Antibody recognition of a DUF6894 domain

The target was a DUF6894 domain-containing protein from Rhizobiaceae: MPRFFFHILTRTNIIRDEEGTDLTDLGAARSEAIKDARGMMSMAIREGRDLSHRHIEICDAVGTLLLKVAFSEAYEPGD

The starting antibody Fv, numbered sequentially along each chain: VH: EVQLVESGGGLVQPGGSLRLSCAASGFIFIEKSIHWVRQSPGKGLEWVARIKQLRQTTRYADSVKGRFTISADTSKNTAYLQMNSLRAEDTAIYYCSRVGDVRGIYFAYWGQGTLVTVSS VL: DIQMTQSPILLSASVGDRVTITCRASQDISNELAWYQQRTNGSPRLLIYSASSLQSGVPSRFSGSRSGTDFTLTISSLQPEDEADYYCQQADSDPVTFGAGTKVEIK

The predicted pose of the binder on its target:
Amino acid sequence: MPRFFFHILTRTNIIRDEEGTDLTDLGAARSEAIKDARGMMSMAIREGRDLSHRHIEICDAVGTLLLKVAFSEAYEPGD
Amino acid sequence: EVQLVESGGGLVQPGGSLRLSCAASGFIFIEKSIHWVRQSPGKGLEWVARIKQLRQTTRYADSVKGRFTISADTSKNTAYLQMNSLRAEDTAIYYCSRVGDVRGIYFAYWGQGTLVTVSS
Amino acid sequence: DIQMTQSPILLSASVGDRVTITCRASQDISNELAWYQQRTNGSPRLLIYSASSLQSGVPSRFSGSRSGTDFTLTISSLQPEDEADYYCQQADSDPVTFGAGTKVEIK
Repeated sequence: MPRFFFHILTRTNIIRDEEGTDLTDLGAARSEAIKDARGMMSMAIREGRDLSHRHIEICDAVGTLLLKVAFSEAYEPGD
Repeated sequence: EVQLVESGGGLVQPGGSLRLSCAASGFIFIEKSIHWVRQSPGKGLEWVARIKQLRQTTRYADSVKGRFTISADTSKNTAYLQMNSLRAEDTAIYYCSRVGDVRGIYFAYWGQGTLVTVSS
Repeated sequence: DIQMTQSPILLSASVGDRVTITCRASQDISNELAWYQQRTNGSPRLLIYSASSLQSGVPSRFSGSRSGTDFTLTISSLQPEDEADYYCQQADSDPVTFGAGTKVEIK
């Protein structure tokens, strides 16, 4: 089972994932990143903070960038 | 400096419950995973659970799934292990632990441990 | 789960001796292996990560090596304070798993 690393890019730094997570494929990794972003934004909004400019970089075990997911992808525009 | 302090161990009967605490300091708590690793004479060192706080995800060893719950309170810099339906084989010293600053699950920081004894 | 087999279970040696402890993984784990020291009544202490990298603050008499799925911890000149239990741990696949340990005693 491949291991994926989920680094969070903020305006000023990178919060690195040094442990990784075993997931079945990159689609599963993208789904995890969306859930992580949604959870973090939900908590931040309760505190009056906007994290929609953050990104998650999904990397493999050797550090190759596989996918970049914007936090803004975690929600759909509504009414 | 990084410190981890476990508490909440004790003597409990089979089928009972216990909650362990891991008080953390010296690092940005929400940015690091907290792990529980236990040590018993029968099974040696055994990874039990982890919580990735920023991602709000948890993982458990098969031997404890459905009985143990790991959680964290970021306002108190404290992780918890709720242990339900305890069995004799859960008797162990329970450590909380954190990985180092290098890639990989290498436990660079350990607390002093707290003893859990499950006995009639 | 990946099984980690340590040998010997018990090792008795004199101060100044070169000591080797081995650990075999049940499958390929690349170099993703750690060694820990645990003294009596102490917590585990990380000595080696990534098979051969020395953790900060660990004396240079400790070293690690890999040959395929066989891993070795070496203490080049045993000191009295090295009397402890030693454990390997694989970090390649979840769940991470530990060897059963090797007790090192001073004669």

All structures and binding outcomes here are predictions, with no experiment behind them.

1. The first candidate carried VH E31→Y in CDR-H1, where the glutamate rested against I15 on a target strand. Predicted binding was about the same, and the starting design remained the baseline. Tyrosine met the same isoleucine and found no new partner.

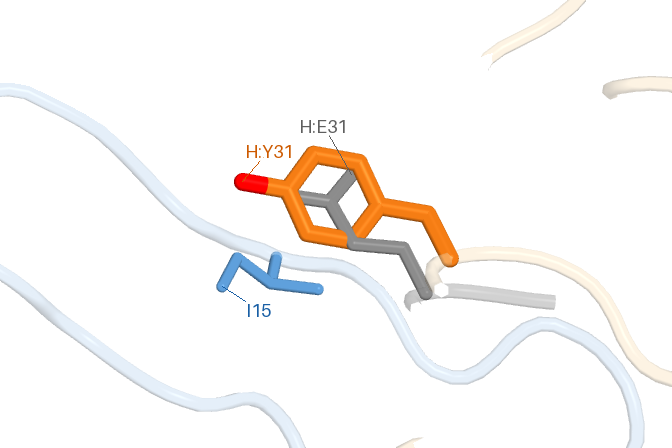
VH E31→Y beside target I15, with the old side chain in gray, the new one in orange and target residues in blue. Here and below, any dashes link polar atoms that lie close in one sampled model; the description keeps to bonds found in a majority of the models.

2. VH R103→H, in CDR-H3, replaced an arginine that lay against target F5 and A61, hydrogen-bonded to the A61 backbone and sat near the positive R16. The score was level, and the edit was dropped. Histidine kept the F5 contact and hydrogen-bonded to target E18. Relief of charge repulsion may have been offset by losing the A61 contacts and a VL A91 backbone bond to target R3.

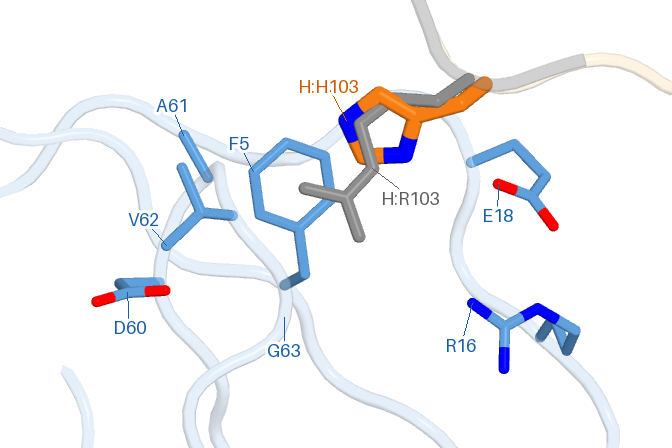
VH R103→H among target F5, R16, E18 and A61.

3. VH V99→I enlarged a CDR-H3 residue that leaned on E19 in a target loop. The modelled interface was no better or worse, so valine stayed. Isoleucine also reached target E18, but extra hydrocarbon probably offered little to these acidic residues.

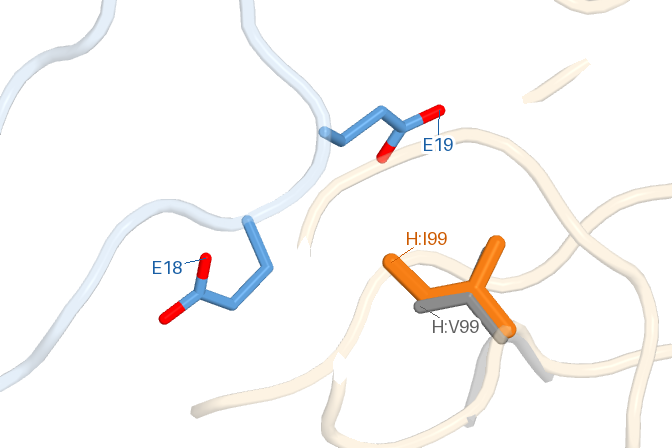
VH V99→I beside target E18 and E19.

4. VL S93→V altered a CDR-L3 serine that only grazed target R3 and D22. Expected binding held steady, as did the baseline. Valine remained just as peripheral.

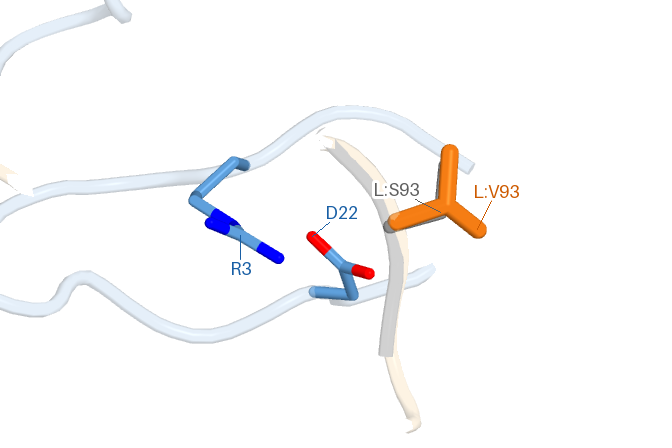
VL S93→V near target R3 and D22.

5. VH K52→D reversed a charge in CDR-H2, where lysine formed a salt bridge with target D17 and hydrogen bonds to T21 and the G20 backbone. The candidate scored about the same and was not kept. Aspartate lost those bonds and faced the like charge of D17. VH R50 took over the G20 bond, which may only partly explain the tolerance.

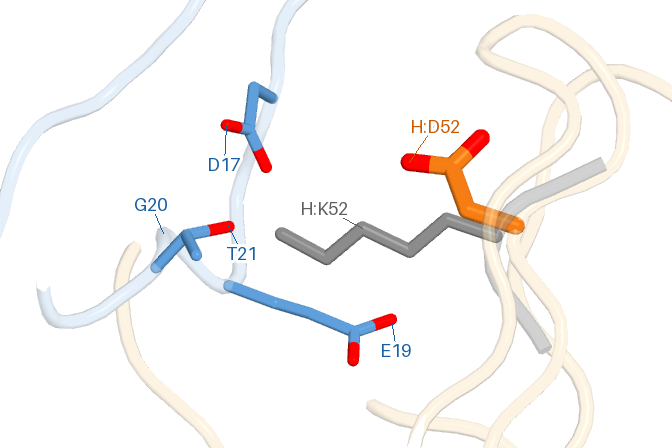
VH K52→D beside target D17, G20 and T21.

6. VL S93→D put an acid in place of the serine at the fringe of target R3 and D22. Predicted binding did not shift, and serine was retained. The aspartate sat near the negative D22 while VL E32 gained a salt bridge to R3, effects that may have cancelled.

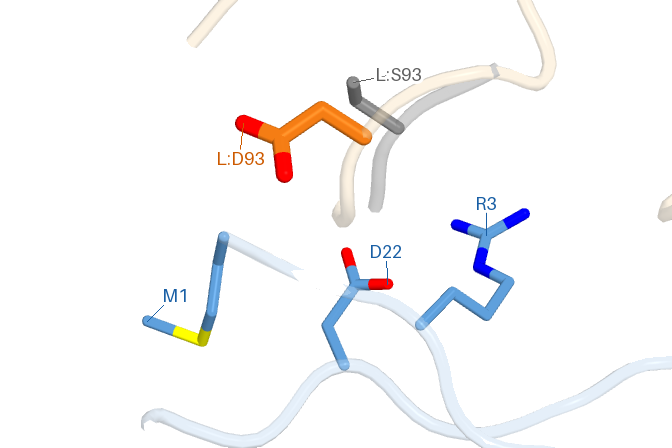
VL S93→D near target R3 and D22.

7. VH E31→F/R103→W introduced aromatics where glutamate had touched target I15 and arginine had touched F5 and A61. The pair was predicted to impair binding and was discarded. The complex could not be modelled with confidence, so contacts offered no explanation and neither edit could be singled out.

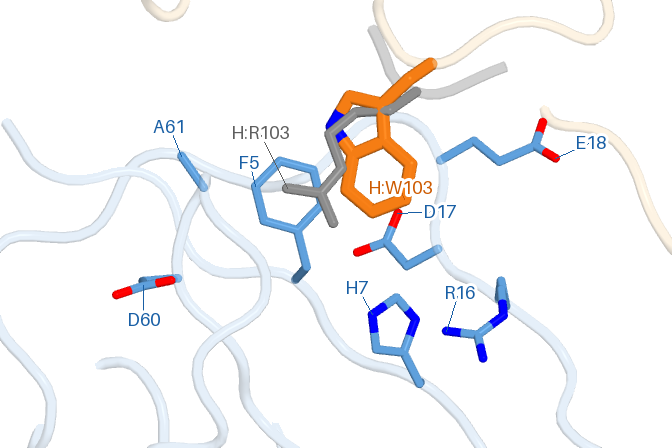
VH R103→W with target F5, R16, E18 and A61.

8. VH V99→A/R103→H shortened the valine beside target E19 and the arginine beside F5, R16 and A61. The modelled interface improved, and this candidate became the baseline. Alanine still touched E19, while histidine met F5 and hydrogen-bonded to E18. Histidine alone had been neutral, so alanine appeared to help in this setting, though the contacts did not show how.

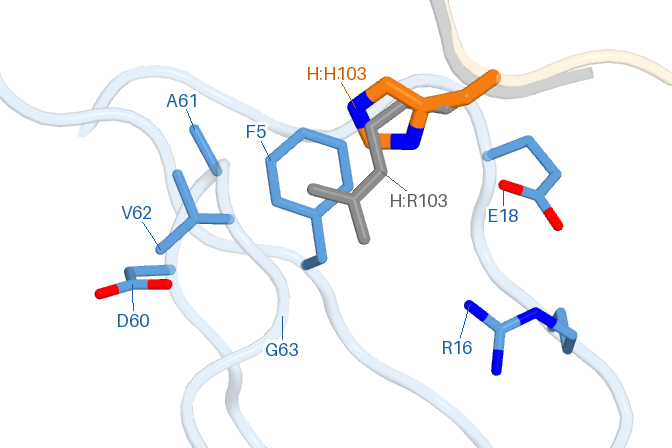
VH R103→H with target F5, R16, E18 and A61.

9. The next candidate combined VH E31→Y/VL D94→N. The glutamate now had no stable partner, while the CDR-L3 aspartate formed a salt bridge with target R3 and backbone-mediated hydrogen bonds with the like-charged D22. The candidate was predicted to bind better, and both edits were carried forward. Tyrosine lay against target I8 and I15 and hydrogen-bonded to R54, and VH I30 reached target M43. Asparagine gave up the salt bridge but bonded to D22 without repulsion. Either edit could have contributed, although tyrosine alone had been neutral on the starting design.

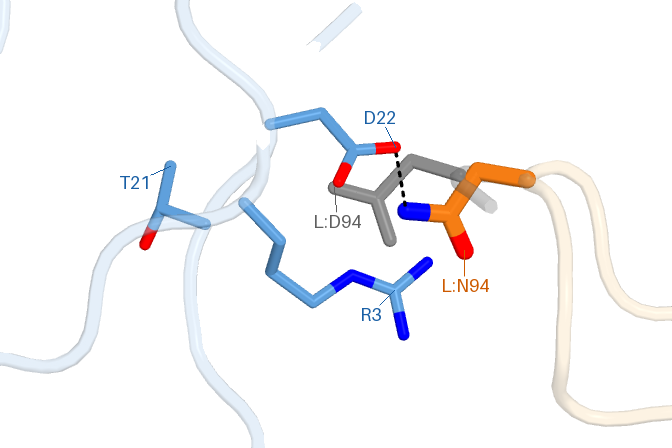
VL D94→N beside target R3, T21 and D22.

10. VH A99→V restored the original residue where alanine touched target E19. This candidate was superior by the score and became the baseline. Valine kept the contact, and VH K52 gained a salt bridge to E19. Since alanine had been favored earlier, the preferred size here probably depended on the surrounding interface.

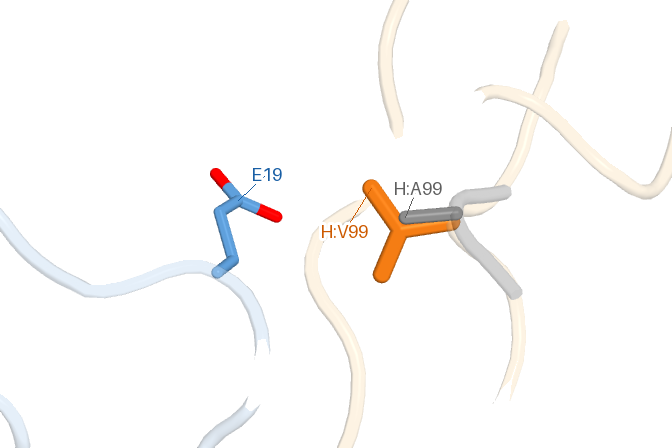
VH A99→V against target E19.

11. VH L54→I/VL N94→E changed a CDR-H2 leucine lying on G39 and M40 of a target helix and the asparagine bonded to target D22. The candidate was expected to be a far weaker binder and was rejected. Isoleucine contacted D36 and M40, and VH K52 lost its bridge to E19. Glutamate brought negative charge back beside D22, a plausible cost, though it was not tested alone.

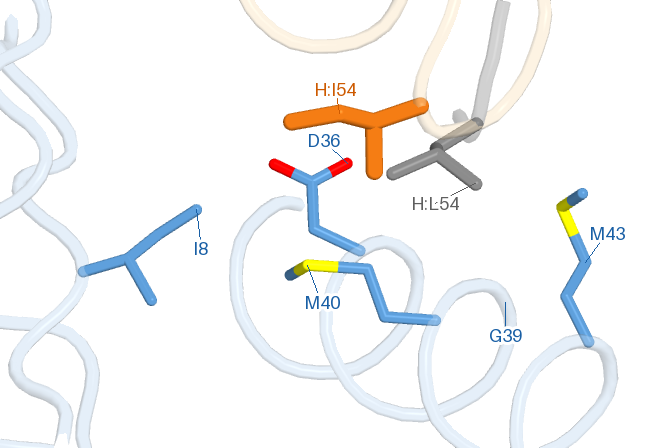
VH L54→I beside target D36, G39 and M40.

12. VH R59→Q/V99→Y replaced a CDR-H2 arginine that brushed target D22 and the valine against E19. The modelled interface deteriorated, and the baseline stood. Glutamine made no lasting contact, while tyrosine spread across target E18 and E19. Lost positive charge near an acidic loop, excess bulk or both could have been responsible.

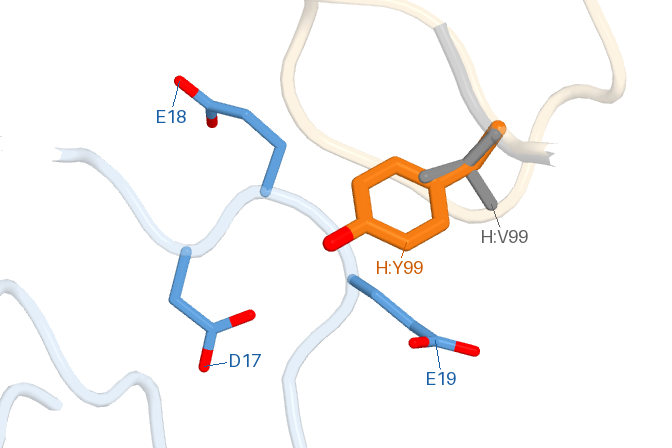
VH V99→Y beside target D17, E18 and E19.

13. VH L54→I/I105→T altered the leucine on target G39 and M40 and a CDR-H3 isoleucine against E19. Predicted binding was essentially unchanged, and neither edit was adopted. I54 again met D36 and M40, and threonine only skimmed E18 and E19. VH K52 again lost its E19 bridge, which suggested that the large drop in candidate 11 came mainly from VL E94.

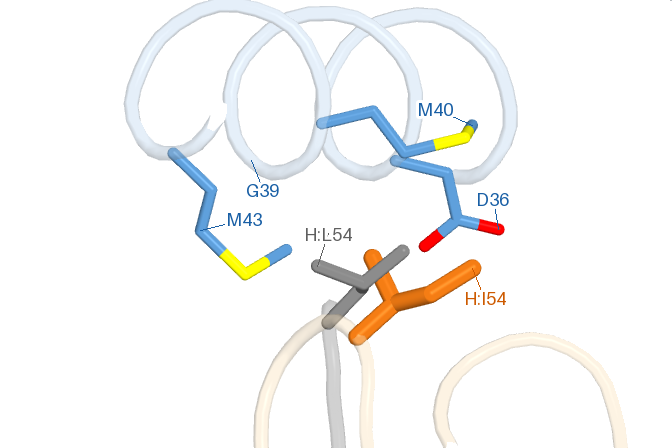
VH L54→I along target D36, G39, M40 and M43.

14. VH R59→N/V102→Y changed two marginal residues, the arginine near target D22 and a CDR-H3 valine near E18. The candidate was inferior by the score and was set aside. Asparagine had no steady partner, tyrosine stayed marginal, and VH K52 traded target E19, G20 and T21 for a salt bridge to D36. Both candidates lacking R59 had declined, hinting that its charge mattered, but each carried a second edit.

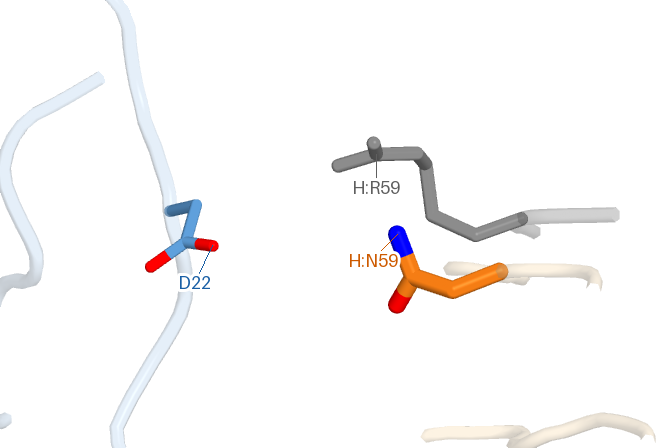
VH R59→N near target D22.

15. VH I105→F placed a ring where isoleucine pressed against target E19. It was predicted to bind worse, so isoleucine stayed. Phenylalanine touched the same residue, leaving the decline unexplained by contacts, although its bulk may have fitted poorly.

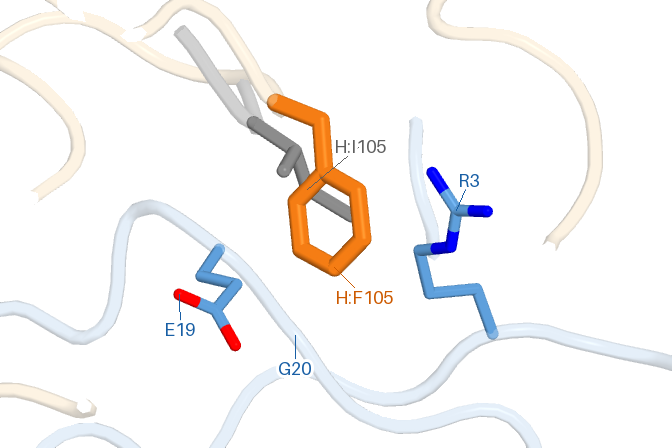
VH I105→F near target R3, E19 and G20.

16. VL E32→N neutralized a CDR-L1 glutamate in glancing contact with target R3. The score hardly moved, and the baseline was kept. Asparagine made no persistent contact, suggesting that this charge had contributed little.

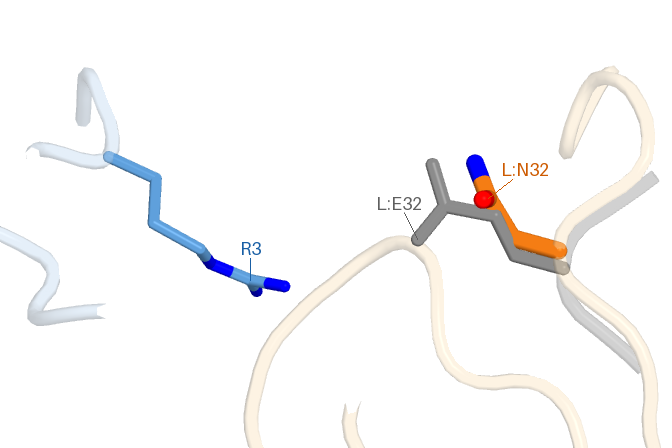
VL E32→N near target R3.

17. VH S33→A removed a CDR-H1 hydroxyl that had initially hydrogen-bonded to target E19 but now only grazed it. The edit was predicted to improve binding and was kept. Alanine was equally marginal, but VH K52 exchanged its E19 bridge for a hydrogen bond to target T21, and VH L54 added contact with D36. The benefit was probably indirect.

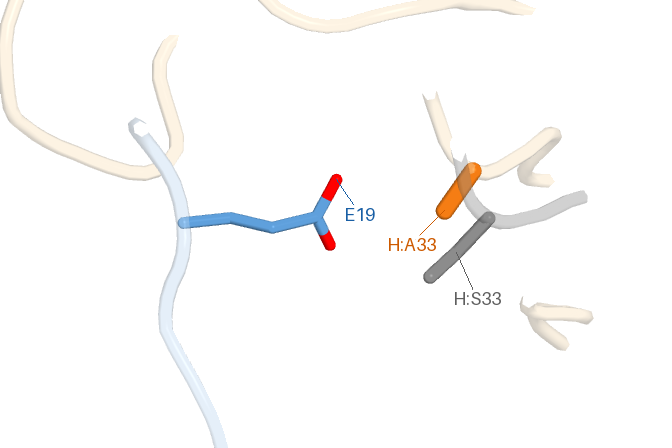
VH S33→A beside target E19.

The best design was candidate 17, carrying VH E31→Y/S33→A/R103→H and VL D94→N. Its interface was modelled with confidence, and it was predicted to bind far better than the starting design.

Its sequence was: VH: EVQLVESGGGLVQPGGSLRLSCAASGFIFIYKAIHWVRQSPGKGLEWVARIKQLRQTTRYADSVKGRFTISADTSKNTAYLQMNSLRAEDTAIYYCSRVGDVHGIYFAYWGQGTLVTVSS VL: DIQMTQSPILLSASVGDRVTITCRASQDISNELAWYQQRTNGSPRLLIYSASSLQSGVPSRFSGSRSGTDFTLTISSLQPEDEADYYCQQADSNPVTFGAGTKVEIK

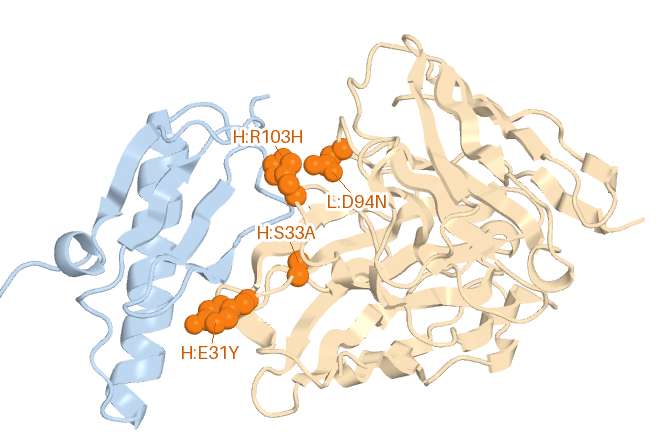
The final complex, with the target in pale blue, the binder in pale orange and side chains that differ from the start as orange spheres.

The predictions favored a binder that gripped the target's acidic E18–D22 loop with hydrogen bonds and modest side chains. VH H35 bonded to E19, K52 to G20 and T21, and the H103 and G104 backbones to E18, although K52 proved replaceable in the starting design. Aliphatic VH V99 and I105 lay against E19, with a small alanine preferred at VH 33. Neutral, polar VL N94 suited target D22, while the VL A91 and D92 backbones held target R3.

On the target's helical face, the favored design set positive VH R55 against E32 and D36, and hydrophobic L54 and I30 against G39, M40 and M43. On the strands, VH Y31 covered target I8 and I15 while bonding to nearby R54, and VH H103 covered F5 and the loop residue A61.

The predictions argued against phenylalanine at VH 105. Less certainly, because the edits came in pairs, they disfavored an acid at VL 94, loss of VH R59, tyrosine at VH 99 or 102, and the combination of VH F31 with W103.